Designing a minibinder for a halobacterial output domain

A tryptophan sits on a target strand between a histidine and a glutamine, and that strand and the neighbouring helices form the binding site. The target is a halobacterial output domain-containing protein from Halorussus, possibly just one domain of it, and the binder is an 88-residue miniprotein. Every structure and outcome here is a model's prediction, untested by experiment.

Target sequence: MATADGNGPSRGGVPIYETRHDGDASLSQTIIEAVASAEGVDPTDRDLKLYEAVDLEALDTLFERRSSDDHWQFEFAIDGFLVVVTGSGHVSVWDS

Starting binder: GEEEEENEVILNFETNEKGKKIARRFLREVREELRKRGIKVRPELEVYYDGKVYKKILRVRGIKDPEKAAEVIDVAEEILEKLLKEAQ

Backbone model:
């Protein structure tokens, strides 16, 4: 049996914050700002904690090499949030 | 919730019924290739029909390094393409 569950992977609900990377800055900057916006804090205070959760420079490289390729996503958790980044540049922050 | 999960890569592939038939082989070959490259992970595959297409969701937990994530993506794409061509 190839499928064992009756449920798909989708979750209900609305993200706390979502945005799309527009190419003016790095993807990692977009992520830092998205997480800071979701928490209501200064982006500078957040980037250190984000760097500990994920290698932001390497994430930028992944995105640059595979931009517009929307079948992959990278997810990581930080302080009860789930951050989802897609290959097409969509960034969303979820309460988890 | 599953907020204790660390970094993970998720790949969403949409396939026809042919893709459903190769699901076990796809997972096995992905696991074998990643092991050969020294990438110590346990990929999991979910296949379901959403009412329009068959979706393959490959989840790989424990990938903290996005460079390794890129390798996983490359491996999965190459193997899936190969298997779908063989199933024609």
């Amino acid at each position: 049996m190839a499928t064992a569950d009756g449920n798909g992977p989708s979750r209900g609900g609305v993200p706390i914050y979502e945005t799309r990377h527009d190419g003016d800055a790095s993807l990692s900057q977009t992520i830092i700002e998205a997480v800071a916006s979701a928490e209501g804090v200064d982006p500078t205070d957040r980037d250190l904690k984000l760097y500990e959760a994920v290698d932001l420079e390497a994430l930028d490289t992944l995105f640059e090499r595979r931009s517009s390729d929307d079948h992959w996503q990278f997810e990581f958790a930080i302080d009860g949030f789930l951050v989802v980044v897609t290959g097409s540049g969509h960034v969303s922050v979820w309460d988890s | 919730g599953e907020e204790e999960e660390e970094n993970e890569v998720i790949l969403n592939f949409e396939t026809n019924e042919k893709g459903k038939k190769i699901a076990r082989r796809f997972l096995r070959e992905v696991r074998e290739e990643l092991r050969k490259r020294g990438i110590k992970v346990r990929p999991e595959l979910e296949v379901y029909y959403d009412g329009k297409v068959y979706k393959k969701i490959l989840r790989v937990r424990g990938i903290k390094d996005p460079e390794k994530a890129a390798e996983v993506i490359d491996v999965a794409e190459e193997i899936l393409e190969k298997l779908l061509k063989e199933a024609q």

At the start, the binder's first strand pairs with target His71, Gln73 and Glu75, while its second helix lies against target Leu62, Arg66, Trp72 and Phe74. Substitutions are always in the binder, and each design is compared with the parent, the best design so far.

Design 1. Q: How does Ile63Val compare with the parent in predicted affinity? A: It outperforms the parent and takes its place. Both side chains only graze target Phe74 from a binder loop. Valine keeps the branched, nonpolar character with one carbon fewer, but the contacts do not explain the gain.

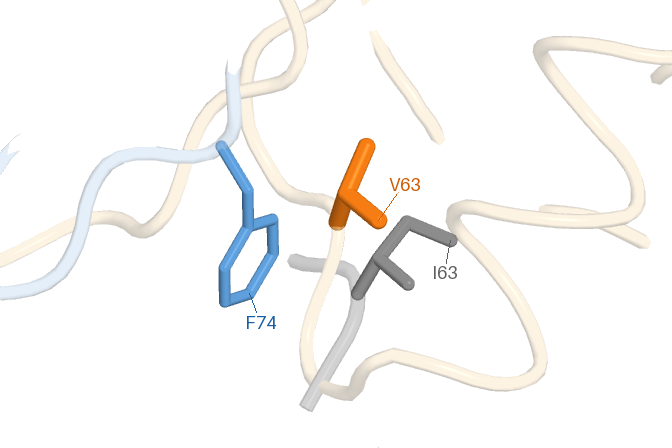
Ile63Val near target Phe74, with the old side chain gray, the new one orange and target residues blue. Here and below, any dashes link polar atoms that lie close in one sampled model; some don't hold up in repeat predictions, and the text doesn't count them.

Design 2. Q: Is binding lost with Ile10Phe/Leu11Ser? A: Yes, predicted binding declines sharply, and the parent stays. In the binder's first strand, Ile10 pairs with target Gln73 and rests against Gln73 and Glu75, while Leu11 meets target Trp72. The variant cannot be placed reliably. A bulky ring at 10 or the loss of nonpolar bulk at 11 could unsettle the strand.

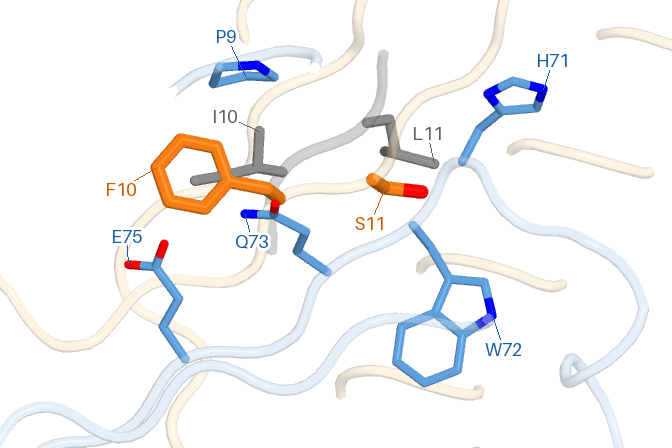
Ile10Phe/Leu11Ser beside target His71, Trp72, Gln73 and Glu75.

Design 3. Q: Is Glu5Lys/Glu6Asp/Pro66Lys favourable or unfavourable for binding? A: Strongly unfavourable in the model, so it is dropped. In the parent, binder Glu5 touches target Ala77, Glu6 has no stable partner, and Pro66 nestles among target Val54, Ala58, Leu59, Leu62 and Phe74. No dependable complex emerges for the variant. A long, charged lysine in that hydrophobic patch is a plausible cause, though it is not tested alone.

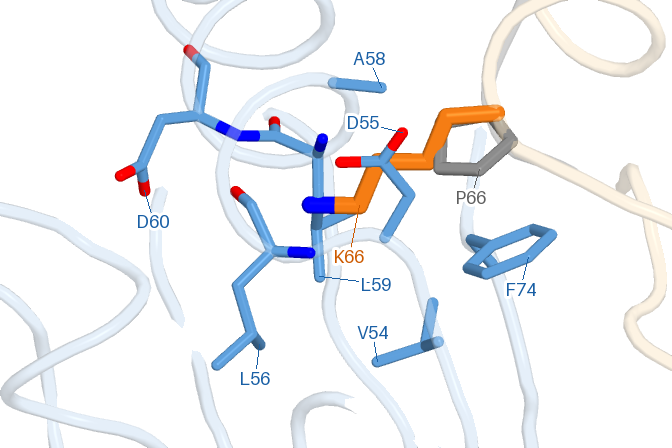
Pro66Lys laid onto the earlier pose, near target Val54, Ala58, Leu59 and Phe74.

Design 4. Q: Does Glu6Leu/Glu8Gln reduce affinity for the target? A: No, predicted affinity rises greatly, and this becomes the parent. Leu6 gives the binder's N-terminal loop a nonpolar contact with target Ala77. Gln8 keeps the backbone pairing with target Glu75 and replaces a like-charge encounter with a hydrogen bond and packing. Binder Glu3 and Asn7 also engage target Ala77, and binder Lys64 reaches target Ala53, although binder Glu5 leaves Ala77 and binder Asn7 and Val9 leave target Phe74. Either substitution, or both, could supply the gain.

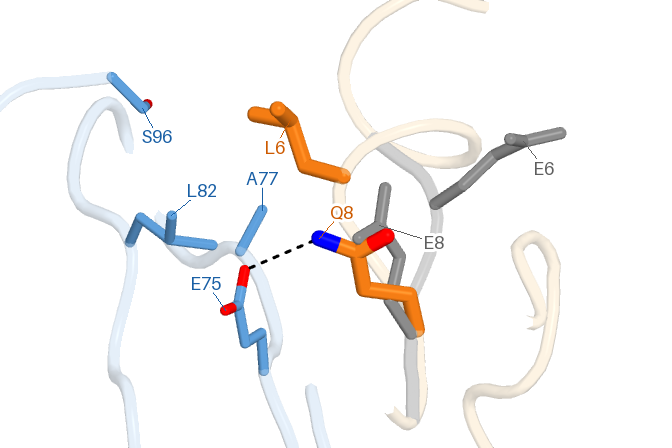
Glu6Leu/Glu8Gln with target Glu75, Ala77 and Leu82.

Design 5. Q: Does Val63Gln leave affinity intact? A: No, predicted affinity drops steeply, and valine stays. Binder Val63 hardly reaches target Phe74, yet with glutamine the model finds no convincing arrangement. So faint a contact cannot explain this; perhaps the longer, polar side chain disturbs the binder's own loop.

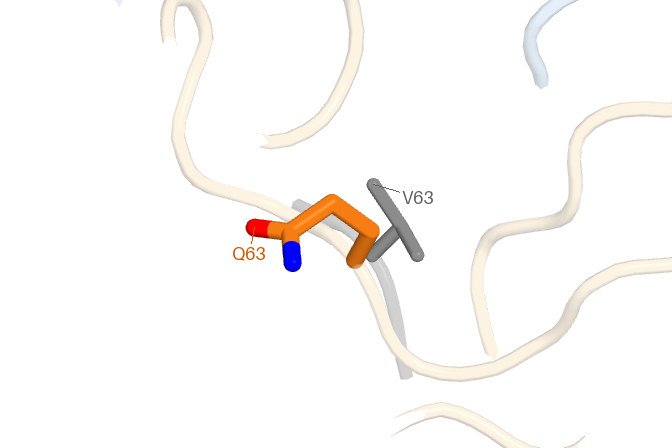
Val63Gln laid onto the earlier pose, with no target residue close enough to draw.

Design 6. Q: How does Leu6Phe/Ile10Asn/Val63Met compare with the parent? A: It falls far short in predicted affinity and is set aside. Binder Phe6 loses target Ala77, and Met63 has no lasting target contact. The strand slips: binder residue 10 now pairs with target His71 instead of Gln73, and Gln8 with Gln73 instead of Glu75. Asn10 also hydrogen-bonds to the backbone of target Asp70. The changed register probably matters, but no single substitution can be blamed.

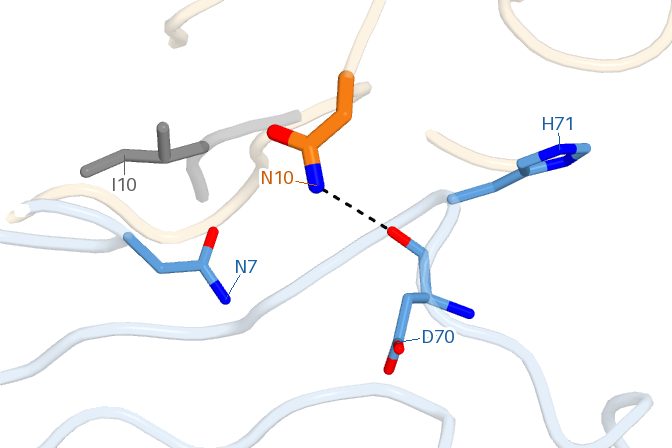
Ile10Asn near target Asp70 and His71, with the old binder laid onto the new pose.

Design 7. Q: Is binding lost with Ala70Leu/Ile73Leu/Glu77Thr? A: No, the model predicts a gain, and all three are carried forward. On the binder's second helix, Leu70 lies against target Leu62, Arg65 and Arg66, where alanine scarcely reached. Leu73 retains the contacts with target Arg66 and Trp72. Thr77 trades a salt bridge to Arg66 for a hydrogen bond, gives up target His71 and removes a negative charge near target Asp69. Fuller packing and less repulsion may outweigh the losses, which include binder Leu11's contact with Trp72.

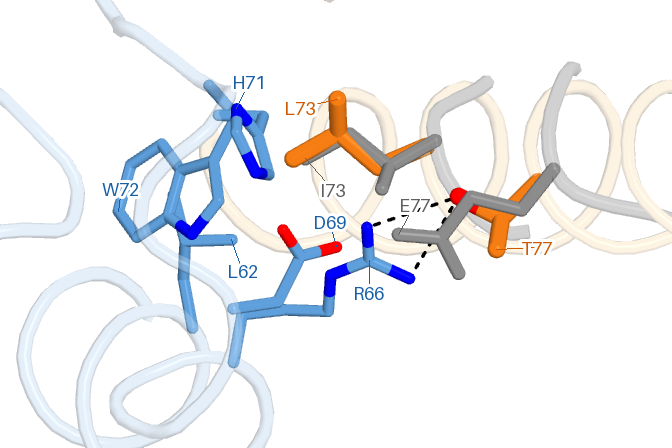
Ile73Leu and Glu77Thr among target Leu62, Arg66, Asp69, His71 and Trp72.

Design 8. Q: Is Arg59Glu/Pro66Met favourable or unfavourable? A: Very unfavourable by prediction, so the parent stands. Binder Arg59, on the third strand, only brushes target Asn7, and glutamate has no steady partner. Met66 keeps target Val54 and Phe74 and adds Phe76, but loses Ala58 and Leu59. The binder shifts, and its Leu6 and Asn7 release target Ala77. Hydrophobicity alone may not replace proline's compact shape, though the charge reversal at 59 could also contribute.

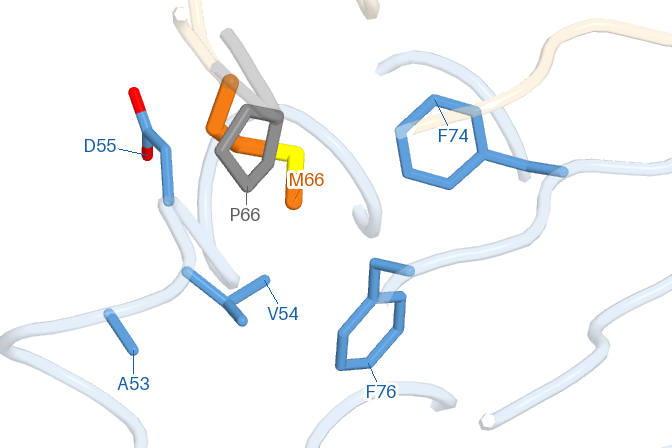
Pro66Met near target Val54, Phe74 and Phe76, with the old binder laid onto the new pose.

Design 9. Q: Does Glu3Ser/Lys55Arg reduce affinity? A: No, predicted affinity is about steady, and the parent is kept. Serine weakens the contact between binder residue 3 and target Ala77, suggesting that this contact is dispensable. Position 55, on the binder's third strand, stays positive and has no regular target partner with either residue.

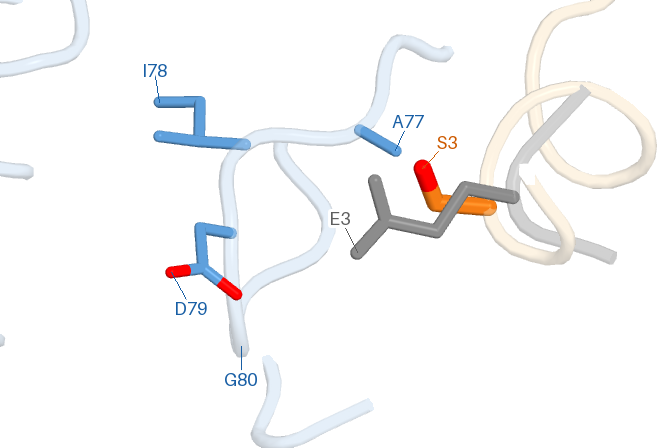
Glu3Ser near target Ala77, Ile78 and Asp79.

Design 10. Q: Does Gln8His/Asn12Tyr/Glu67Met leave affinity intact? A: No, computed affinity falls a long way, and none is retained. His8 preserves glutamine's interactions with target Glu75, Tyr12 keeps its backbone pairing and adds packing with target His71, and Met67 settles against target Ala58 and Thr61. However, binder Asn7 loses its hydrogen bond to target Ala77, and binder Lys64 leaves target Ala53. Those losses may matter; the contacts at the substituted positions do not explain the drop.

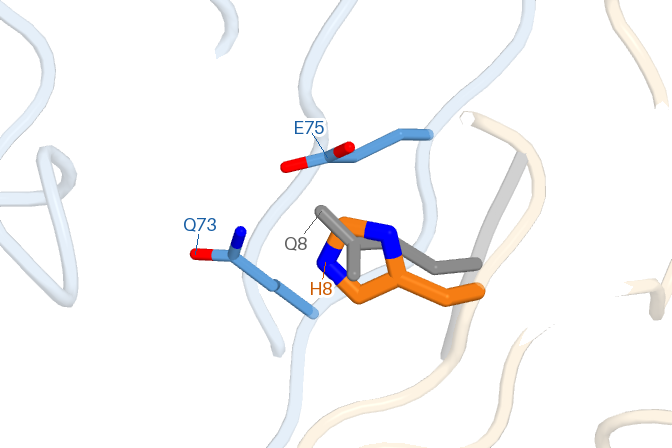
Gln8His beside target Gln73 and Glu75.

Design 11. Q: How does Asn12Thr/Val63Asn compare with the parent? A: It is predicted to bind far less well and is discarded. Binder residue 12 loses its backbone pairing with target His71, and Asn63 loses valine's faint contacts. The binder moves, taking its Pro66 off target Ala58. Either change may be responsible, although the result echoes the polar glutamine at 63 in design 5.

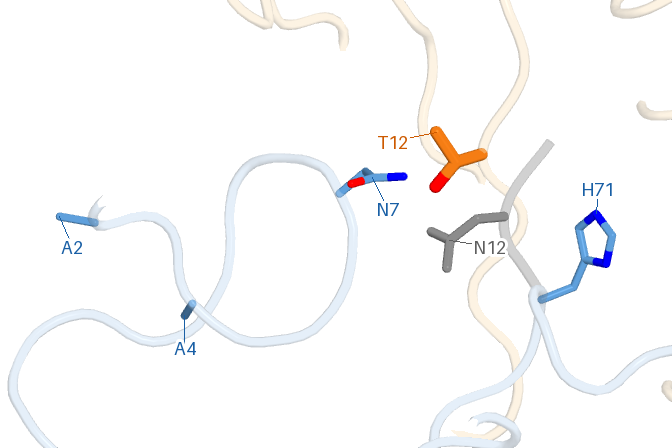
Asn12Thr near target Asn7 and His71.

Design 12. Q: Is binding lost with Gln8Glu? A: Yes, modelled binding declines heavily, so glutamine remains. Backbone pairing with target Glu75 survives, but a neighbouring negative charge replaces the amide's hydrogen bond. The binder shifts, with its Leu6 leaving target Ala77 and its Leu70 leaving target Arg66. This lone reversal shows that position 8 matters in the model, most likely through repulsion between the carboxylates.

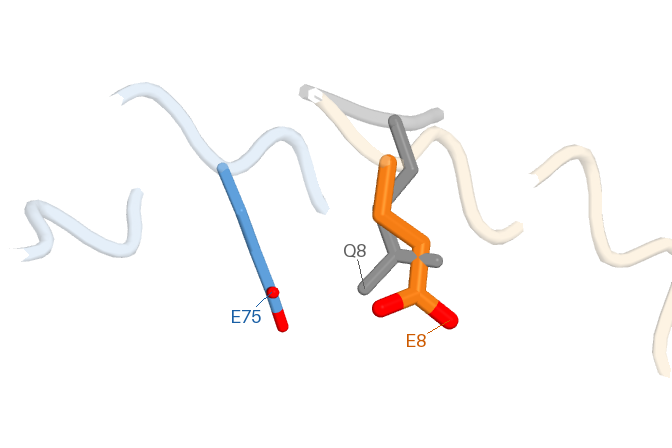
Gln8Glu beside target Glu75.

Design 13. Q: Is Ile10Gln/Glu67Leu favourable or unfavourable? A: Neither; the prediction looks neutral, and the parent continues. Binder Gln10 keeps the pairing and packing with target Gln73 and adds hydrogen bonds to Gln73 and Glu75. Binder Leu67 gains target Ala58 and Thr61. The extra contacts bring no net benefit, perhaps because exposed polar groups already bond well with water.

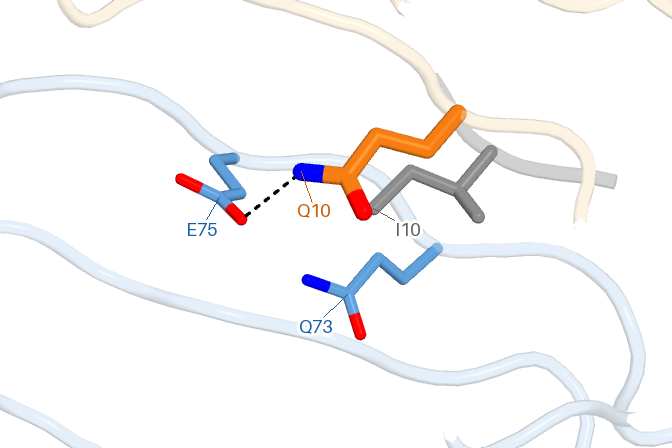
Ile10Gln beside target Gln73 and Glu75.

Design 14. Q: Does Tyr48Phe reduce affinity? A: No, affinity is expected to stay much the same, and tyrosine is kept. Neither ring, on the binder's second strand, makes a persistent target contact, so the hydroxyl appears unimportant for binding.

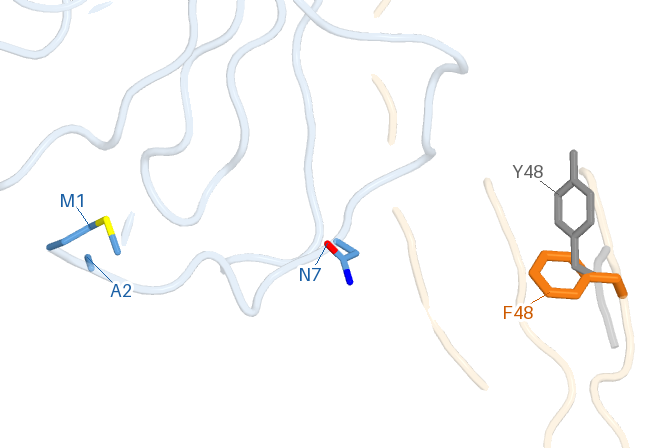
Tyr48Phe with target Met1, Ala2 and Asn7.

Design 15. Q: Does Leu6Val leave affinity intact? A: No, predicted affinity drops greatly, and leucine stays. Binder Val6 misses target Ala77 and only skims Glu75. The binder repositions, and its Asn7 also loses Ala77. Valine is probably too short to anchor this loop; since phenylalanine also misses Ala77 in design 6, shape seems to count as well as length.

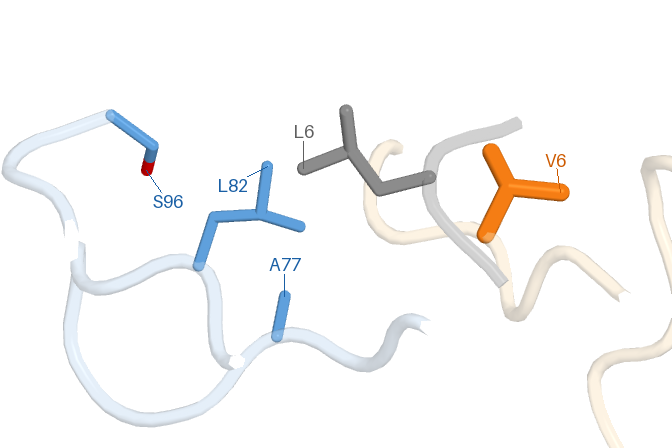
Leu6Val with target Ala77 and Leu82.

Design 16. Q: How does Leu11Ile compare with the parent? A: It falls well short, with a large predicted loss, and is not adopted. Binder Leu11 rests against target His71, whereas isoleucine makes only glancing contact with His71 and Trp72. Binder Lys64 also leaves target Ala53. The two side chains are isomers, so branching nearer the backbone probably spoils the fit.

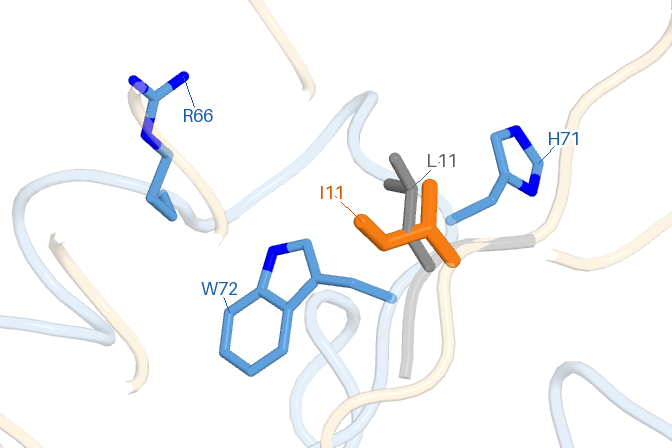
Leu11Ile near target Arg66, His71 and Trp72.

The best overall is design 7, which carries Glu6Leu/Glu8Gln/Ile63Val/Ala70Leu/Ile73Leu/Glu77Thr. It has a confidently modelled interface and is predicted to bind far better than the start.

Final binder: GEEEELNQVILNFETNEKGKKIARRFLREVREELRKRGIKVRPELEVYYDGKVYKKILRVRGVKDPEKALEVLDVATEILEKLLKEAQ

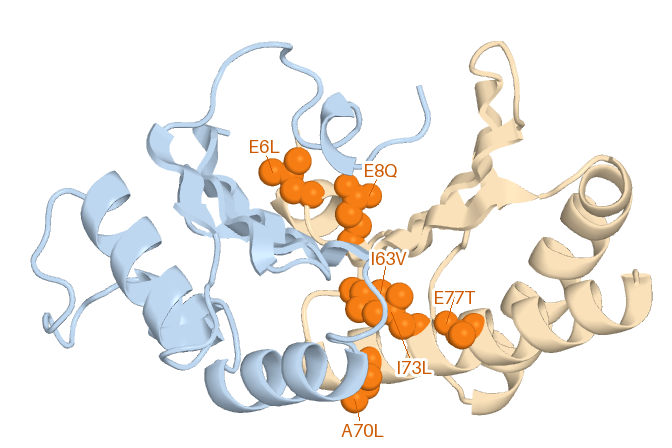
The final complex, with the target pale blue, the binder pale orange and side chains that differ from the start as orange spheres.

The predictions favour a binder strand held in register, with residues 8, 10 and 12 paired to target Glu75, Gln73 and His71. Binder position 8 prefers a neutral hydrogen-bonding amide, and leucine suits both 6, against target Ala77, and 11, against target His71. Position 10 appears to accept isoleucine or glutamine.

On the binder's helix, they favour compact Pro66 in the hydrophobic patch around target Val54, Ala58, Leu59 and Phe74. Binder Leu70, Leu73 and Thr77, supported only as a group, surround target Arg66 alongside the salt bridge from binder Asp74. The preceding loop does best with small, nonpolar Val63.

The predictions argue against glutamate at binder position 8, valine at 6, isoleucine at 11 and polar amides at 63, and less directly against long side chains at 66. Extra contacts at 67 show no benefit in the combinations tried.